Target, small ribosomal subunit protein uS9 of Gemmatimonas aurantiaca: MSEQIQSVGRRKEAVCRLYLTPGSGKWLVNGRTLGDYFPRPTLVSAIQQPFTLTDTLGRFDVKATIDGGGVSGQAGAVRLAVARALVQVDETNRKKLREFGLLTRDAREVERKKPGRAGARKRFQFSKR

Starting design, a 78-residue minibinder: DDEEEFILLINTYLTFFAKDGNLDQYSREELEEMLEMAEEYKEILEEEREEDEEDADAIEFQLKFVSQFIAALRKILQ

In silico complex, binder last:
Amino acid sequence: MSEQIQSVGRRKEAVCRLYLTPGSGKWLVNGRTLGDYFPRPTLVSAIQQPFTLTDTLGRFDVKATIDGGGVSGQAGAVRLAVARALVQVDETNRKKLREFGLLTRDAREVERKKPGRAGARKRFQFSKR
Amino acid sequence: DDEEEFILLINTYLTFFAKDGNLDQYSREELEEMLEMAEEYKEILEEEREEDEEDADAIEFQLKFVSQFIAALRKILQ
């Protein structure tokens, strides 16, 4: 009766296998809650972007298994996996998700200029309050 | 890992701009930081476009968005 959507997202060395089912917005990431696994609010916001853009936030339960990479790469892998799952749910989601770059292949490593620690404070203020 | 956080952060700024478009509530320092990050992100996208022919149209779409964001920031800061 219920259909489970399965997707995979990769970012650098991180691999996320994700299962999406209709639900109430529950998250299980490697056996932990979303906020417990990703304690940085900016990463949580980024991971939830596909739901926000498609107006489906709170409508699905998510189970994710993540392996490899660092925490930011893992967040990117999860975001990609969510975006791919939402396309399977409703193909009309593809256009908007593609426009915001949430369906693109792995980006190359960024080594030009690091944003540094000064940018971290502004990011934190901007993303939450 | 810090580089990936940069990419995630600038995409979040672009999403806020696309949904709201209101930059009036940010300080000059915040707007200057956003501009610097957006210009760096644009360079990254231009390199990806040259190296990834299969996604070139999607990257061009993203370049259009980031260019609009940069133009809006420059208008406020000048």

The binder's first helix lies against target residues that include R11, R40, A46, Q49 and R79. Its second helix reaches the target's V110 and K122, and its third meets R98, E99 and F100. Nothing here is measured; every structure and outcome is a prediction.

## Mutant 1: position 33

Is binding lost with E to Y at position 33?

Prediction: No, it is gained. On helix 2, the binder's E33 rests against target K122. Tyrosine instead contacts target A120, R123 and F124 and hydrogen-bonds to the backbone of A120 and F124. Its ring and hydroxyl may suit this stretch, though contacts also change elsewhere, including a new salt bridge from binder D2 to target K128. This mutant becomes the working design.

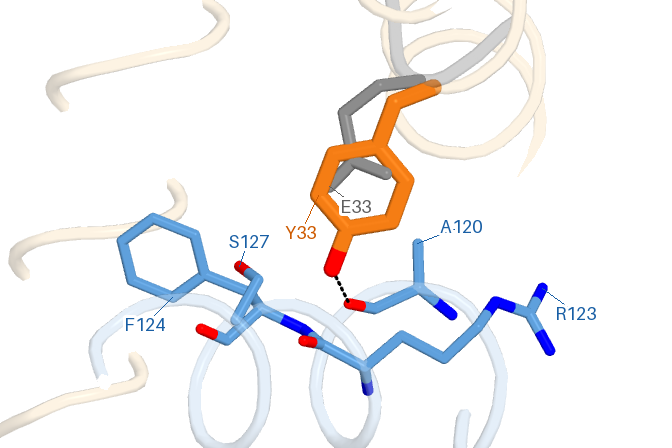
E (gray) to Y (orange) at position 33, with target A120, R123 and F124 in blue and the old binder overlaid on the new pose. The close-ups each come from a single predicted structure, whose polar contacts are dashed; some don't hold up in repeat predictions, and the text doesn't count them.

## Mutant 2: position 15

With T to Y at position 15, would the complex be more or less stable?

Prediction: Far less stable. The binder's T15, on helix 1, sits against target Q49 and L53. The mutant cannot be placed reliably on the target, so crowding by the large ring is only a plausible explanation. Threonine stays.

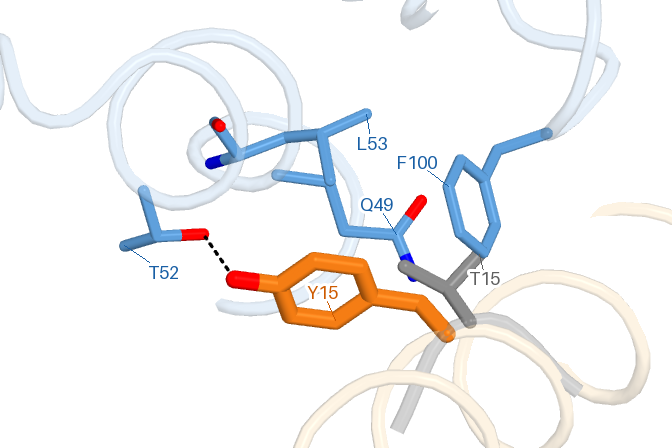
T to Y at position 15, with target Q49, T52, L53 and F100.

## Mutant 3: position 15

Would T to I at position 15 improve the working design?

Prediction: Yes, slightly. Isoleucine keeps threonine's contacts with target Q49 and L53 and also reaches F100 and L102. Branched like threonine but longer and nonpolar, it probably fits this hydrophobic patch without tyrosine's bulk. Although salt bridges to target K128 disappear, the replacement is kept.

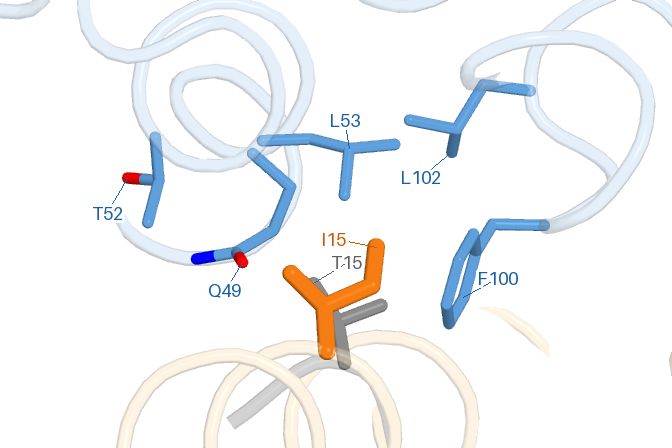
T to I at position 15, with target Q49, L53, F100 and L102.

## Mutant 4: position 57

Does D to Q at position 57 weaken binding?

Prediction: No, binding is preserved. The binder's D57, on helix 3, forms a salt bridge with target R98, whereas neutral glutamine finds no lasting partner. New salt bridges from binder D1 and E5 to target K12 and K128 may compensate. The working design keeps aspartate.

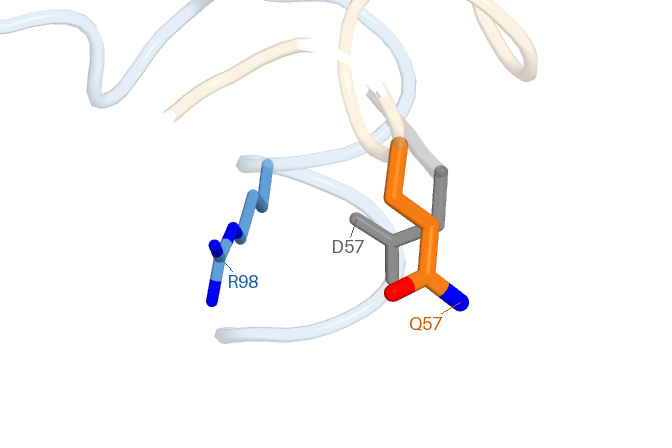
D to Q at position 57, with target R98.

## Mutant 5: position 33

If Y to K at position 33 goes into the binder, is the complex more or less stable?

Prediction: About equally stable. Tyrosine's packing against target A120 and F124 gives way to a glancing contact with Q125. The binder shifts, and its N11 gains a hydrogen bond to target R79. The earlier gain here may therefore owe as much to removing glutamate as to adding a ring. Tyrosine stays.

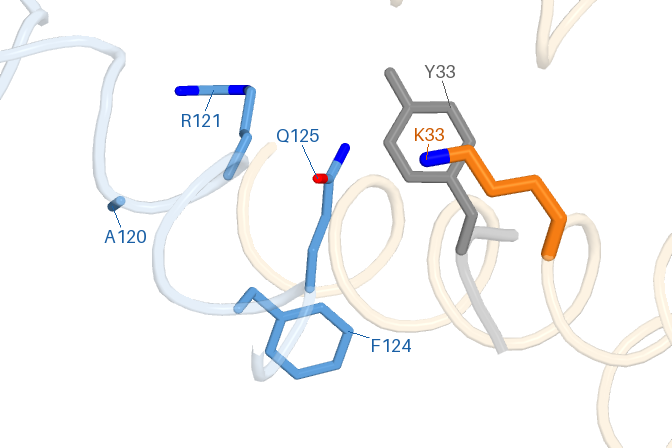
Y to K at position 33, with target A120, F124 and Q125.

## Mutant 6: position 51

Would E to T at position 51 make a better binder?

Prediction: No, it is a lateral change. On helix 2, binder E51 pairs with target K113, while the shorter, neutral threonine only grazes V110 and K113. The salt bridge seems dispensable, or is offset by one between binder D1 and target K12. The replacement is dropped.

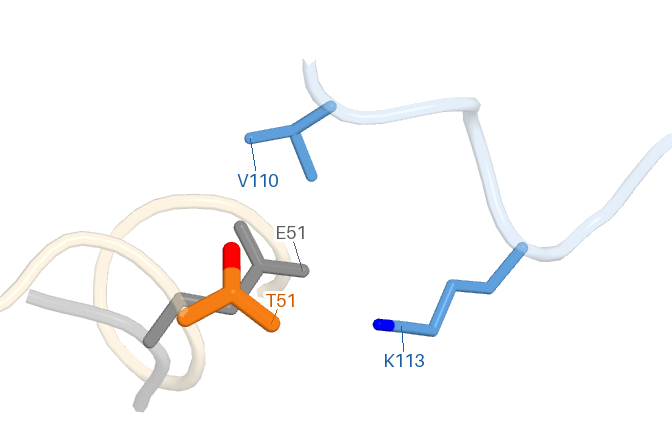
E to T at position 51, with target V110 and K113.

## Mutant 7: position 40

Is binding lost with E to L at position 40?

Prediction: No, it holds steady. The binder's E40, on helix 2, only brushes target R117 and A120, while leucine settles against A120 and R123. However, the binder moves and its Y33 loses packing with target A120 and F124, so gains and losses may cancel. Glutamate stays.

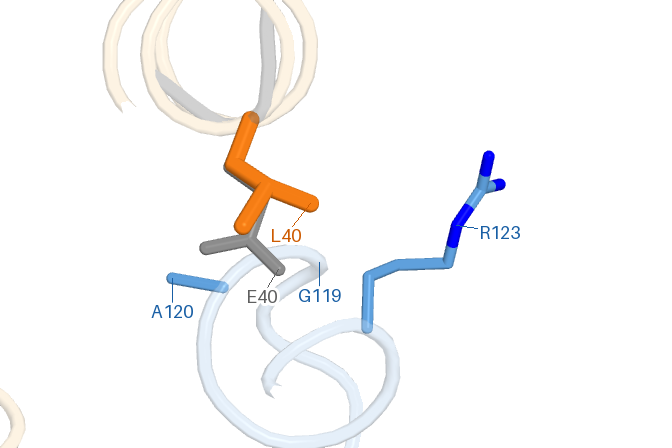
E to L at position 40, with target G119, A120 and R123 and the old binder overlaid on the new pose.

## Mutant 8: position 44

Would I to V at position 44 leave the complex more or less stable?

Prediction: About as stable as before. The binder's I44, on helix 2, hardly reaches target V110, and valine lies against target E109 instead. Trimming such a lightly engaged side chain probably costs little. Isoleucine is retained.

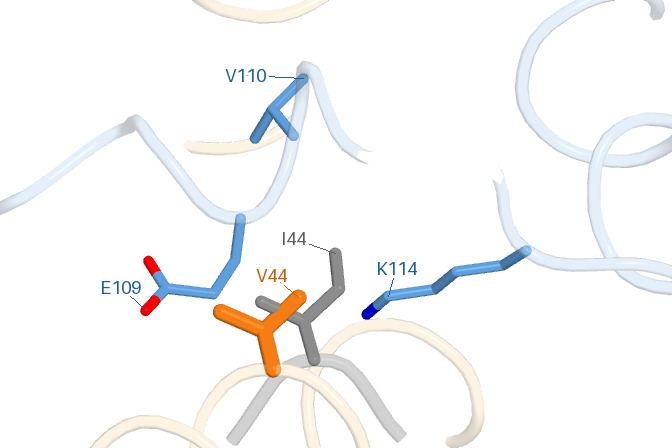
I to V at position 44, with target E109, V110 and K114.

## Mutant 9: position 11

Would adopting N to Q at position 11 improve the working design?

Prediction: Yes, a large improvement. On helix 1, binder N11 only skims target R79, F100 and L102, while glutamine hydrogen-bonds to R79. Asparagine makes that bond in the shifted poses of mutants 5 and 7, so the extra methylene may help by letting the amide reach without such a shift. Binder L9 and Y13 also gain contact with target F126. The replacement is carried forward.

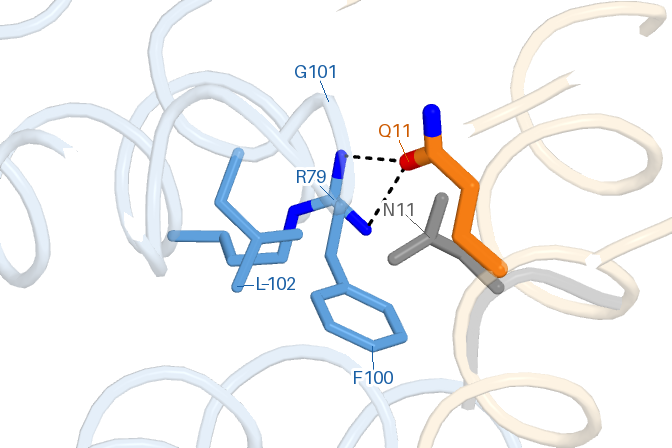
N to Q at position 11, with target R79, F100 and L102.

## Mutant 10: positions 3 and 47

Does binding decline with E to L at position 3 together with E to A at position 47?

Prediction: No, it improves slightly. On helix 1, binder E3 has only marginal contact with target E111, K114 and R121. Leucine nestles against E111 and R121, perhaps also easing repulsion from E111. On helix 2, alanine gives up binder E47's salt bridge to target K113 and just grazes V110. Neither replacement can be credited alone, and both are kept.

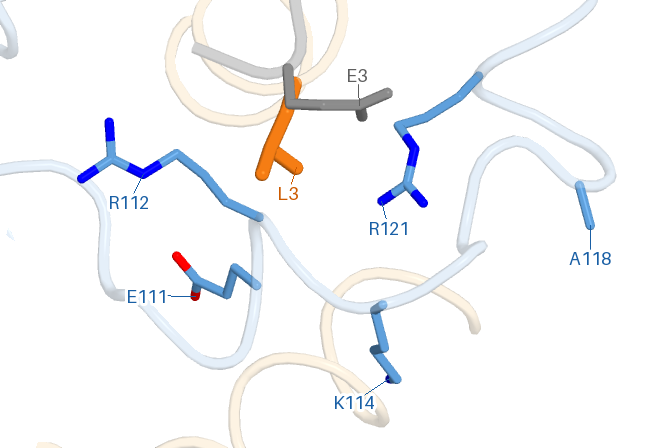
E to L at position 3, with target E111, K114 and R121.

## Mutant 11: position 3

With L to D at position 3, is the complex more or less stable?

Prediction: About equally stable. Leucine's packing with target E111 and R121 is lost as the binder repositions. Aspartate meets target V110 and K114 and forms a salt bridge with R117, which may balance its closeness to the negatively charged E111. Leucine stays, though it appears inessential.

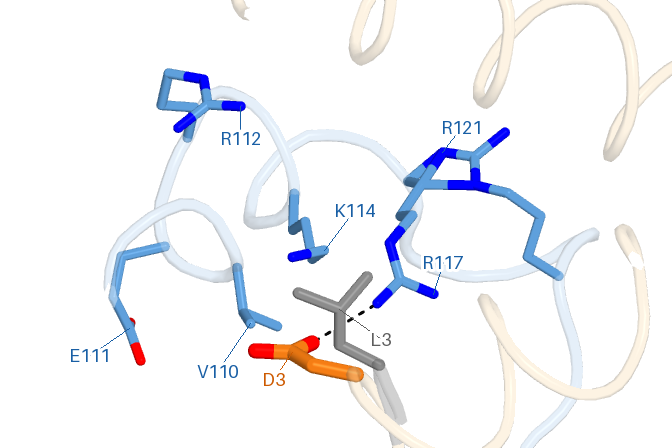
L to D at position 3, with target V110, E111, K114 and R117.

## Mutant 12: position 2

Would swapping in D to T at position 2 improve the binder?

Prediction: No, it is a sideways step. The binder's D2, at the start of helix 1, hydrogen-bonds to target Q125. Threonine preserves that bond and adds packing against target R121 and Q125, to no evident benefit. Aspartate remains.

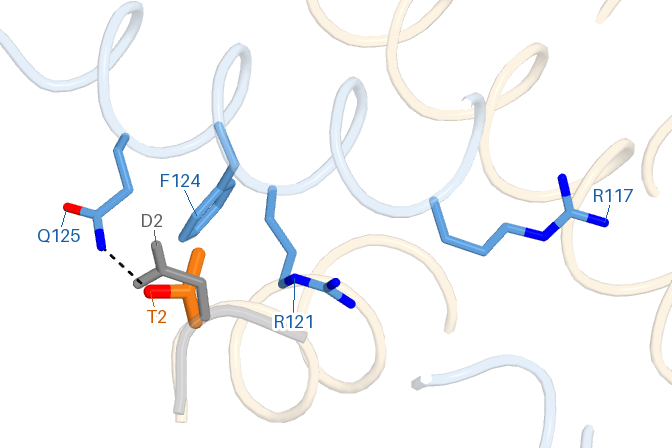
D to T at position 2, with target R121 and Q125.

## Mutant 13: position 4

Is binding lost with E to Y at position 4?

Prediction: Yes, binding declines. On helix 1, binder E4 touches target R11 and S72 and forms a salt bridge with R11. Tyrosine touches both and adds target G73 and G76, but the charge pair is gone and the pose changes. Broader contact apparently cannot make up for this, and glutamate stays.

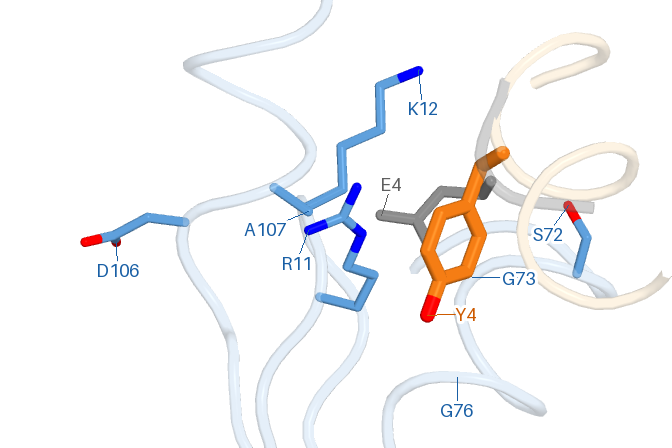
E to Y at position 4, with target R11, S72, G73 and G76.

## Mutant 14: position 2

Would D to N at position 2 make the complex more or less stable?

Prediction: Stability is about the same. Like aspartate, asparagine hydrogen-bonds to target Q125, suggesting that this binder position needs no negative charge. The working design is unchanged.

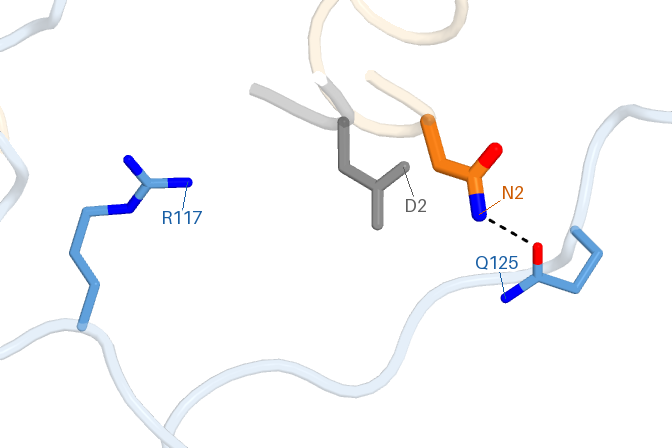
D to N at position 2, with target R117 and Q125.

## What the target wants

The best design overall is mutant 10: DDLEEFILLIQTYLIFFAKDGNLDQYSREELEYMLEMAEEYKEILEAEREEDEEDADAIEFQLKFVSQFIAALRKILQ

It carries the new residues L3, Q11, I15, Y33 and A47. It is predicted to bind far better than the starting design, with moderate confidence in the modelled interface.

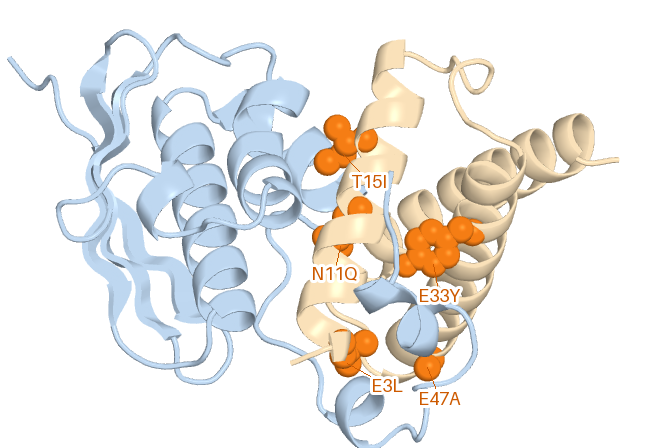
The final complex, with the target pale blue, the binder pale orange and the replaced side chains as orange spheres.

The predictions favor an interface built on binder helix 1. Position 11 does best with glutamine reaching target R79, position 15 with a medium-sized hydrophobic side chain beside target F100 and L102, and position 4 with an acid facing target R11. Binder E5, L8, F61 and F65 contact the target in both the starting and final models, but their importance is untested.

Elsewhere the predictions are more permissive. Binder position 33 takes tyrosine or lysine in preference to glutamate, position 2 accepts small polar side chains that bond to target Q125, and position 3 tolerates leucine or aspartate. The salt bridges from binder positions 51 and 57 each seem expendable. The replacements to avoid are tyrosine at position 4, which sacrifices a charge pair, and above all tyrosine at position 15, where the ring is probably too large.